The binder covers a helical patch on the bacterial divalent-cation tolerance protein CutA, together with nearby loops and the C-terminal tail. It is an antibody Fv. Every structure and binding outcome here comes from computation, and none has been measured.

Target sequence: MTKAAPAEAAIVMTTAGSEADAESLASAMVESRLAACVQVMPIRSFYVWRGKPQRDAEWLLLIKTRGEHYVALETFIRAHHGYETPEIVMVPVSAGSPDYLAWLTARTELAARA

Starting design: VH: DVQLQESGPSLVKPSQTLSLTCSVTGDSISRGLWSWIRKFPGNRLEYMGFVIIRNVANYNPSLKSRISITRDTSKNQYYLDLNSVTTEDTATYYCANFYLDYWGQGTLVTVSA VL: DIVLTQSPATLSVTPGNSVSLSCRASQSVSSFLHWYQQKSHESPRLLIKYASTLMSGIPSRFSGSGSGTDFTLSINSVETEDFGMYFCQQSKTAPPTFGGGTKLEIK

Predicted complex (target, then binder):
Amino acid sequence: MTKAAPAEAAIVMTTAGSEADAESLASAMVESRLAACVQVMPIRSFYVWRGKPQRDAEWLLLIKTRGEHYVALETFIRAHHGYETPEIVMVPVSAGSPDYLAWLTARTELAARA
Amino acid sequence: DVQLQESGPSLVKPSQTLSLTCSVTGDSISRGLWSWIRKFPGNRLEYMGFVIIRNVANYNPSLKSRISITRDTSKNQYYLDLNSVTTEDTATYYCANFYLDYWGQGTLVTVSA
Amino acid sequence: DIVLTQSPATLSVTPGNSVSLSCRASQSVSSFLHWYQQKSHESPRLLIKYASTLMSGIPSRFSGSGSGTDFTLSINSVETEDFGMYFCQQSKTAPPTFGGGTKLEIK
């Protein structure tokens, strides 16, 4: 059997309203192997909501994972997100270094490995 | 290797709650996501849902008002509760991992008056 | 929900001959299409993951192809142990869905 293809890797992005919330989400996702790594950074967000300009300080989460975990990640994030329309998007990784992709795959292998 | 085994009643009366247990051996359920699937007479398979950490679950919308999937890491078990069953819920019920590459042997549950 | 249509519903074959089973999706599932075998009184067994990746322990006479909406499971030189039900399953869009199955039976 061949391994899963590197094209399965993905980055999922979401935001949190505080550093504490972002760190709590990141920690849980890594410990549960839903993600290999979560990078957290402060950001400023500019957008229009209900006709009014918004300028928010938020925390961006870059969630390094495999694409097949997206639904589980979305489920977890929504359970812990207060926004009516939370920002949750996935970008597939079209290429990456082989050692990194192998590490990502190993770190996101859930119980009952095949 | 990981093994999954379903247990619970084989006969449930209409309007009652169908309750099943999946016992997992060979690894901790805390490291995984765990699913329930059922197969109706006539060979139609239906994915029911999965459970992740903190008992957060994702359910097939067709079942959302009636289904609960929970887990107990101290017993290394996870559970299916399906409320208000009808004869149309008669099926073989399987537990499986998130990837659907490890399945239990299945348990037939008949809903009959 | 994404509907997976499998054809034919039943396929009769003499052992030693080769067959192909079809699965068509109602919308693109990219390569997130998987194939299972289920024999009488057994649980489903994953054969092919991601359209074409053969699972460990599955004989090399099984292969998968396709992308998007049209997928094929091929069995070269069918053996008597291969008879049973075959299901496709998509994991692109929640909820995951299964095809109605193809019964492979002895001719």

H: and L: mark the antibody's heavy and light chains, each numbered sequentially, and residues without a prefix belong to CutA. Each candidate is built from and compared with the current lead, initially the starting design.

## Candidate 1

Problem: What does H:I52→G / H:Y99→N / L:Y50→K do, across CDR-H2, H3 and L2?

Solution: Predicted binding is far weaker, so the lead stays. In the lead, H:I52 packs against F76, H:Y99 lies against E68 and L110 while hydrogen-bonding to H69 and the tail backbone, and L:Y50 hydrogen-bonds to E68. The candidate cannot be placed reliably, so its contacts are unknown. Removing so much packing surface together is a plausible cause.

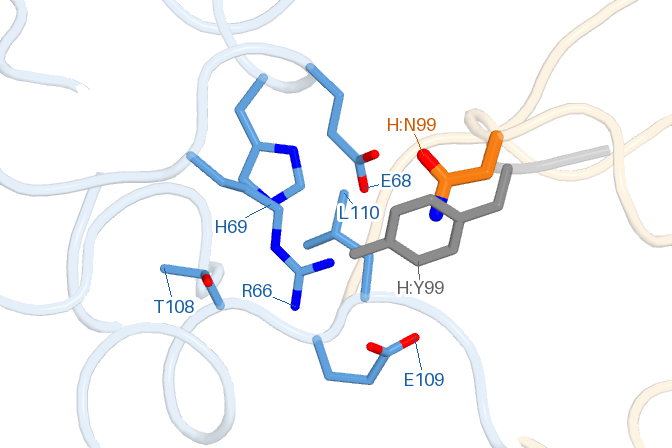
H:Y99→N near E68, H69 and L110, with the old side chain gray, the new one orange and target residues blue. In every panel, a dashed line is a polar contact in that particular model; the text goes by what most predictions agree on, which may be fewer bonds.

## Candidate 2

Problem: How does H:G32→N / L:F32→Y / L:P95→Q fare, in CDR-H1, L1 and L3?

Solution: Predicted binding is stronger, and this becomes the current lead. Where glycine only brushed the tail, H:N32 packs against L110 and hydrogen-bonds to its backbone. L:F32 had no stable contact, but in a shifted pose L:Y32 rests on P6 and bonds to the G67 backbone. Position L:95 stays out of contact. The added amide and hydroxyl probably suit exposed backbone, though neither is tested alone.

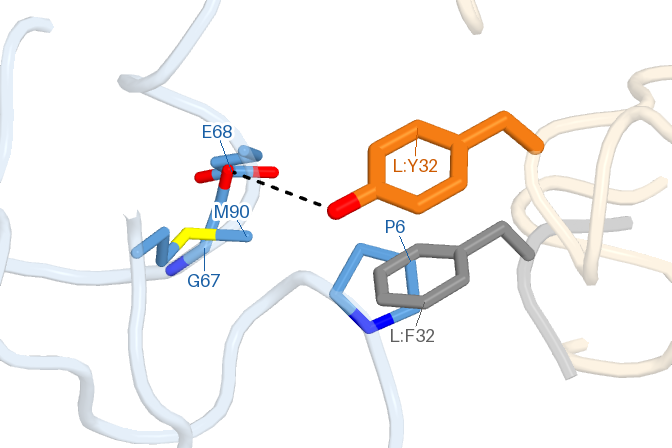
L:F32→Y beside P6, G67 and E68.

## Candidate 3

Problem: What follows from H:R31→Y / L:V29→I, in CDR-H1 and L1?

Solution: The candidate is predicted to bind more weakly and is dropped. H:R31 grazed L110 and A111, whereas tyrosine packs against R33. Neither residue at L:29 holds a contact. Elsewhere, H:I52 loses T75, H:R54 loses F76 and H:F98 loses A72, which may outweigh the new packing.

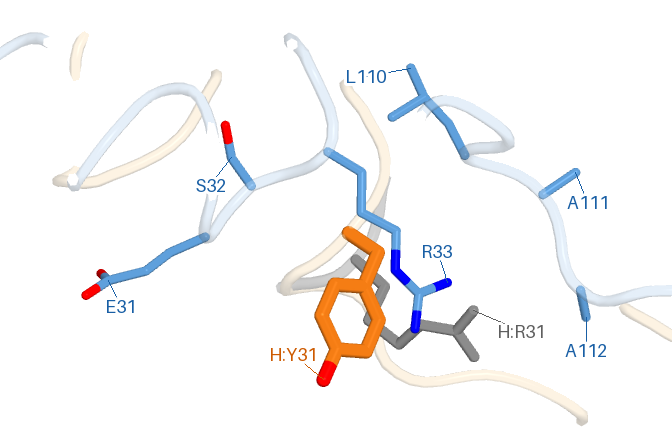
H:R31→Y near R33, L110 and A111.

## Candidate 4

Problem: What if that tyrosine comes with CDR-L1 and L3 changes, in H:R31→Y / L:S30→D / L:S91→R?

Solution: Far weaker binding is predicted, and the lead is kept. H:Y31 only skims the target around R33, position L:30 remains out of contact, and L:R91 grazes V71 as serine did. H:I52 again loses T75. These small changes do not explain so large a drop.

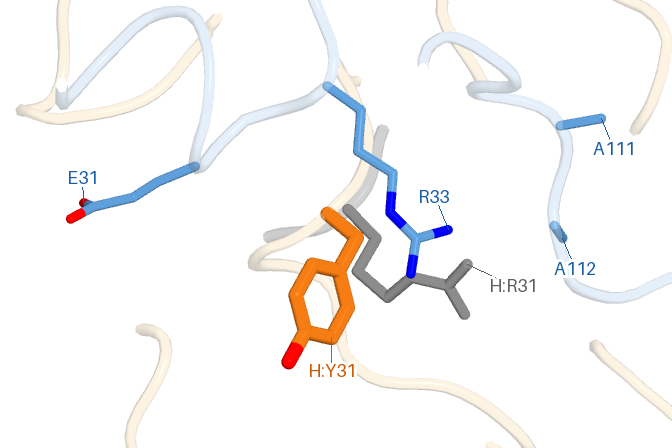
H:R31→Y near E31, R33 and A111.

## Candidate 5

Problem: How does H:I29→G / H:R31→Y, entirely within CDR-H1, compare?

Solution: This pair gives stronger predicted binding and becomes the current lead. H:G29 brushes E109 and L110, where isoleucine had no stable contact, while H:Y31 gives up arginine's light touch on the tail. In CDR-H3, H:D101 gains packing on A112. Since H:Y31 also appears in weaker candidates, glycine may be letting the loop settle differently, but it is never tested alone.

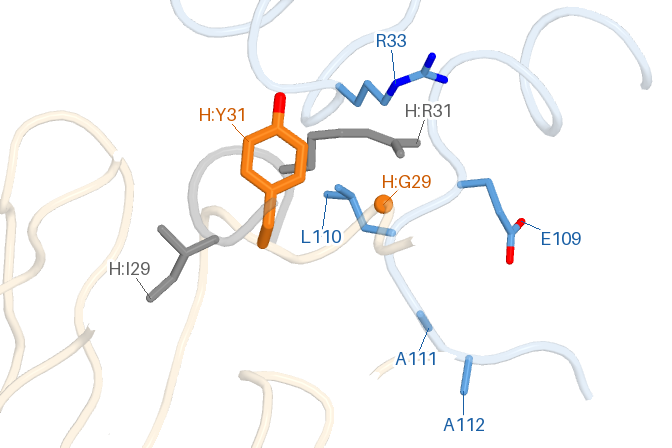
H:I29→G / H:R31→Y near R33, E109 and L110.

## Candidate 6

Problem: What is the effect of H:N32→G / L:Y50→F, in CDR-H1 and L2?

Solution: Predicted binding weakens, so neither mutation is kept. In this lead H:N32 only grazes S32, and glycine grazes L110 instead. L:Y50 packs on P6 and hydrogen-bonds to E68. Phenylalanine packs against A7 and E68 but has no hydroxyl to offer the carboxylate. The pose moves and L:Y32 loses its G67 bond, so lost polar anchoring is a likely contributor.

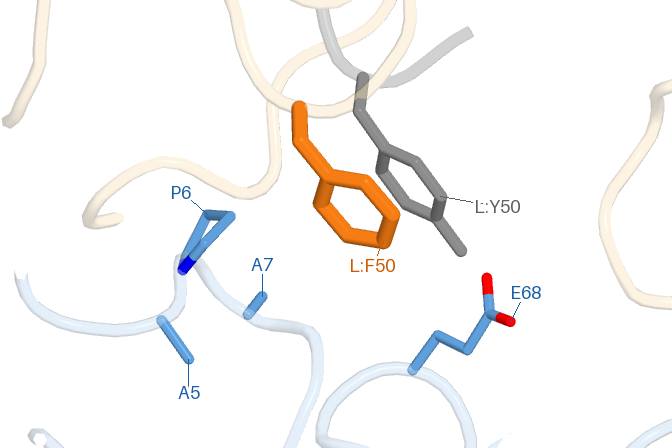
L:Y50→F beside P6, A7 and E68.

## Candidate 7

Problem: Where does H:L33→I / H:I52→V / H:R54→S, in CDR-H1 and H2, leave the design?

Solution: Binding is predicted to be much weaker, and the lead stands. H:I33 packs against L110, which leucine only brushed. However, H:V52 no longer packs on T75 and F76, and H:S54 loses arginine's contact with F76. The pose shifts, and H:I53 leaves A28. The shorter side chains probably cannot cover this largely nonpolar helical surface.

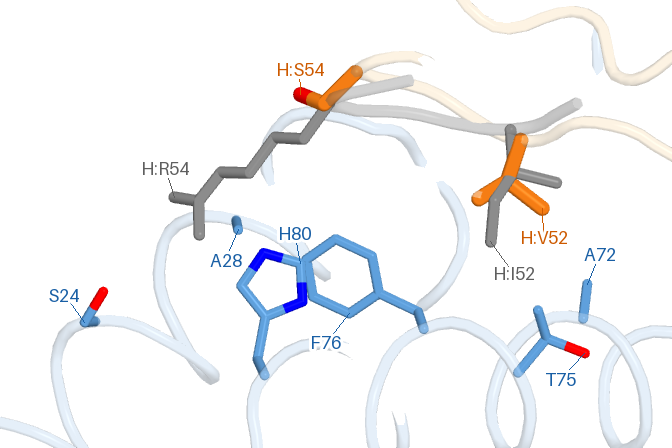
H:I52→V / H:R54→S near T75, F76 and H80.

## Candidate 8

Problem: What comes of H:V56→A / H:Y99→D / L:Y32→R, in CDR-H2, H3 and L1?

Solution: Predicted binding is far weaker, and the candidate is discarded. No reliable pose emerges. In the lead, H:V56 covers T75 and A79, H:Y99 sits among E68, H69, L110 and A111, and L:Y32 engages P6 and G67. Alanine offers less surface, both rings disappear, and aspartate could be repelled by E68. Any of these might contribute.

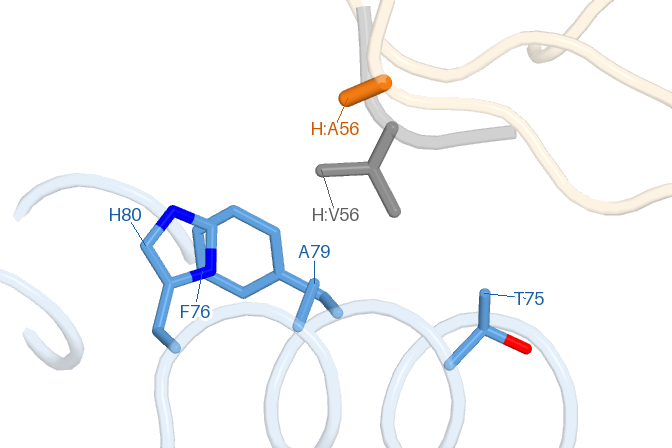
H:V56→A, laid onto the lead's pose, near T75, F76 and A79.

## Candidate 9

Problem: How does H:R54→N / L:Y32→H / L:Y50→N perform, in CDR-H2, L1 and L2?

Solution: Much weaker predicted binding leaves the lead in place. H:N54 merely brushes F76 and H80, where arginine packed on F76. In the shifted pose, L:H32 has no stable contact and L:N50 only grazes E8, so the tyrosines' hold on P6, G67 and E68 is gone. Being polar seems insufficient without the original reach.

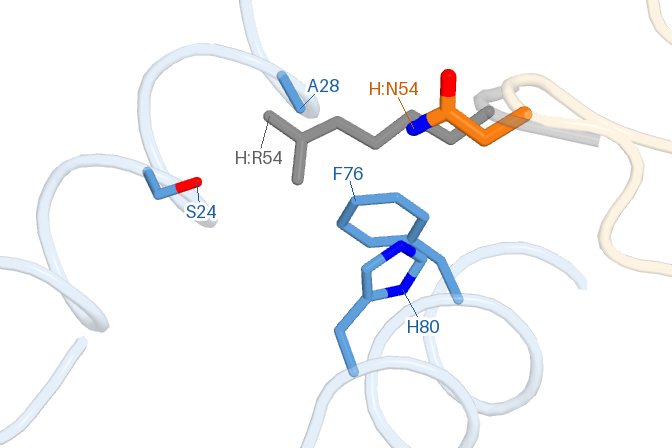
H:R54→N near F76 and H80.

## Candidate 10

Problem: What happens with H:R54→L / L:P96→L, in CDR-H2 and L3?

Solution: Predicted binding is weaker, and the lead is unchanged. Although hydrophobic, H:L54 only skims F76 and H80, suggesting that arginine's length matters for packing there. Position L:96 has no stable contact either way, but replacing proline could alter its loop. Contacts with A112 and the G67 backbone are also lost.

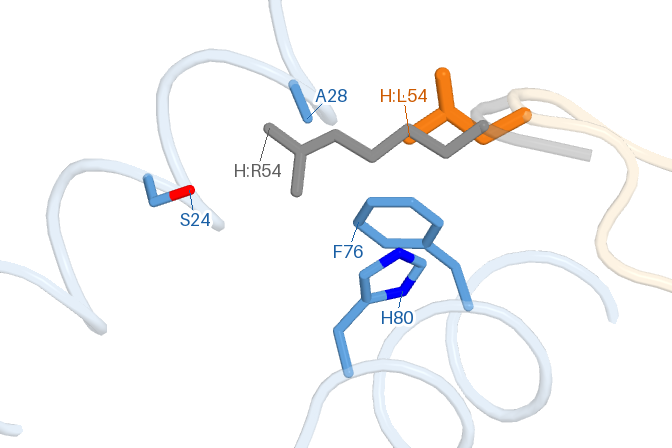
H:R54→L near F76 and H80.

## Candidate 11

Problem: What does H:D101→R / L:Y50→F / L:T53→F bring, in CDR-H3 and L2?

Solution: The prediction is for weaker binding, so all are dropped. H:D101 packs on A112 and hydrogen-bonds to its backbone, while arginine holds no contact. L:F50 packs on E68 but loses the hydrogen bond and P6. L:F53 reaches A4, unlike threonine, yet this packing apparently cannot offset the losses.

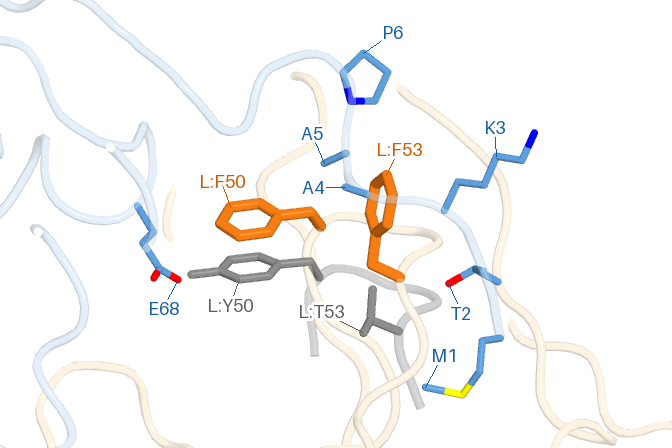
L:Y50→F / L:T53→F near A4, P6 and E68.

## Candidate 12

Problem: How does the design respond to H:L33→Q / L:Y32→F, in CDR-H1 and L1?

Solution: Predicted binding becomes far weaker, and the lead is retained. H:Q33, like leucine, only brushes L34 and L110, but brings a polar group to nonpolar neighbors. L:F32 keeps P6 and loses the G67 bond. The pose shifts, and H:D101 stops packing on A112. Either mutation could be responsible.

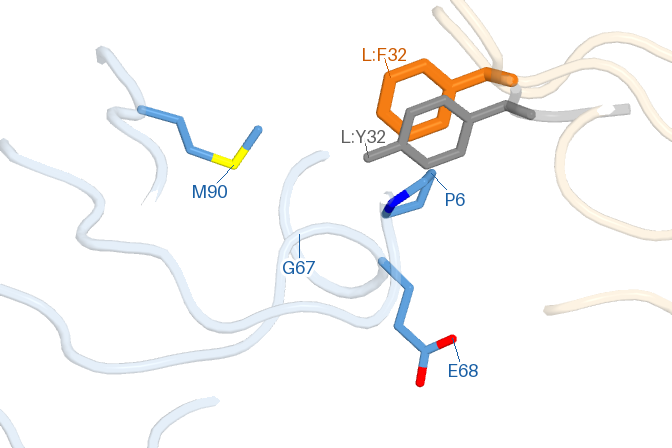
L:Y32→F beside P6 and G67.

## Candidate 13

Problem: What about the aromatic exchanges H:Y99→F / L:Y32→W, in CDR-H3 and L1?

Solution: They yield weaker predicted binding and are not kept. H:F99 still packs against E68, H69 and L110, but loses A111 and the H69 hydrogen bond. L:W32 spreads over P6, G67 and E68 without bonding to the backbone, and the pose moves. Ring packing survives, which points to the missing hydroxyls.

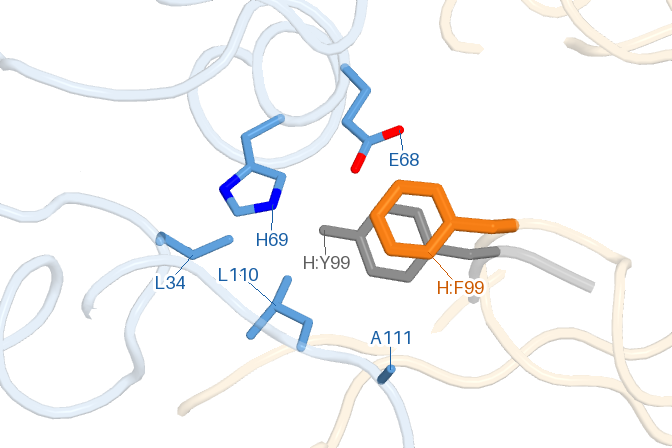
H:Y99→F among E68, H69, L110 and A111.

## Candidate 14

Problem: What results from H:S30→D / H:F98→W / H:Y99→I, in CDR-H1 and H3?

Solution: Far weaker binding is predicted, so the lead holds. H:D30 loses serine's light touch on L110. H:W98 keeps phenylalanine's packing on V71 and A72 and adds a bond to the E68 backbone. H:I99 retains only E68 as the pose shifts. Losing tyrosine's bridge from H69 to the tail plausibly masks any benefit from tryptophan.

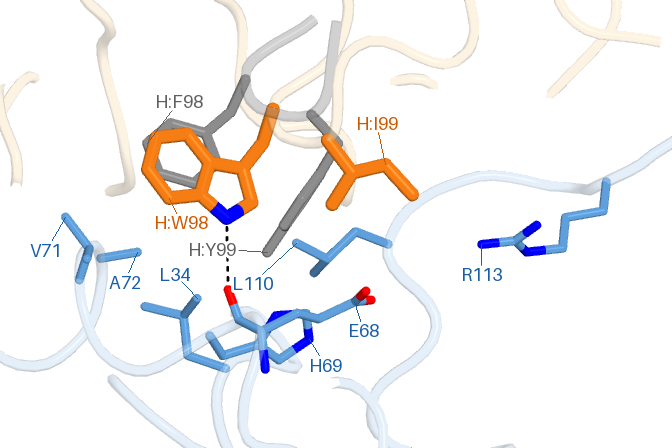
H:F98→W / H:Y99→I near E68, H69, V71, A72 and L110.

## Candidate 15

Problem: How do the charged residues of H:S30→K / H:D101→E / L:Y32→R fare, in CDR-H1, H3 and L1?

Solution: Predicted binding is much weaker, and the candidate is set aside. H:K30 no longer brushes L110. H:E101 loses A112 despite keeping aspartate's charge, hinting that length matters. In a shifted pose, L:R32 trades P6 and G67 for a salt bridge with E8, which apparently does not compensate.

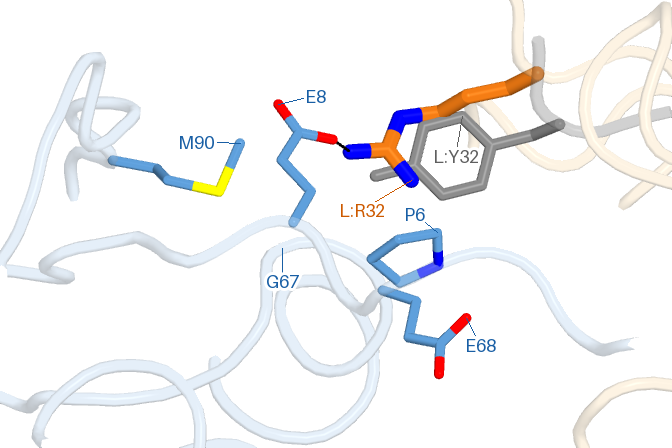
L:Y32→R near P6, E8 and G67.

## What the target favors

The best design overall is candidate 5, carrying H:I29→G / H:R31→Y / H:G32→N / L:F32→Y / L:P95→Q. Its predicted binding is far stronger than the starting design's, and its interface is modelled with moderate confidence.

Final design: VH: DVQLQESGPSLVKPSQTLSLTCSVTGDSGSYNLWSWIRKFPGNRLEYMGFVIIRNVANYNPSLKSRISITRDTSKNQYYLDLNSVTTEDTATYYCANFYLDYWGQGTLVTVSA VL: DIVLTQSPATLSVTPGNSVSLSCRASQSVSSYLHWYQQKSHESPRLLIKYASTLMSGIPSRFSGSGSGTDFTLSINSVETEDFGMYFCQQSKTAQPTFGGGTKLEIK

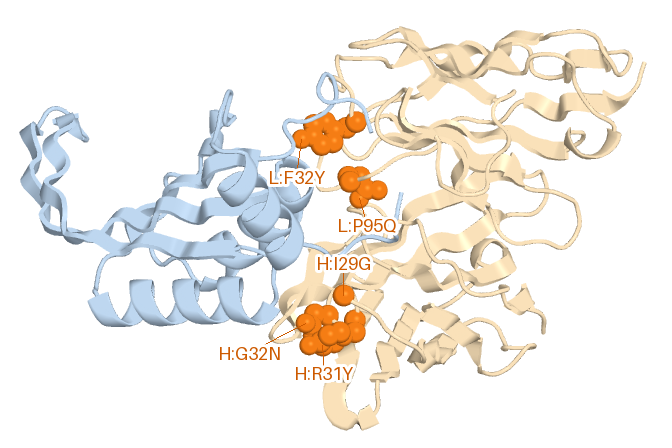
The final complex, with CutA pale blue, the antibody pale orange and side chains that differ from the start as orange spheres.

On the helices, the predictions favor broad nonpolar coverage: H:F50, H:I52, H:I53 and H:V56 over A28, T75, F76 and A79, the long H:R54 against F76, and an aromatic H:F98 over V71 and A72.

Beside that patch, they favor tyrosines that both pack and hydrogen-bond: H:Y99 to H69, L:Y32 to the G67 backbone and L:Y50 to E68, with the light-chain rings resting on P6. At the tail, they favor the short H:D101 against the A112 backbone, supported by H:Y102.

The predictions argue against shortening the CDR-H2 side chains, replacing those tyrosines even with other aromatics, or trading established contacts for a new salt bridge. Because every candidate combines mutations, these preferences are inferred from recurring patterns.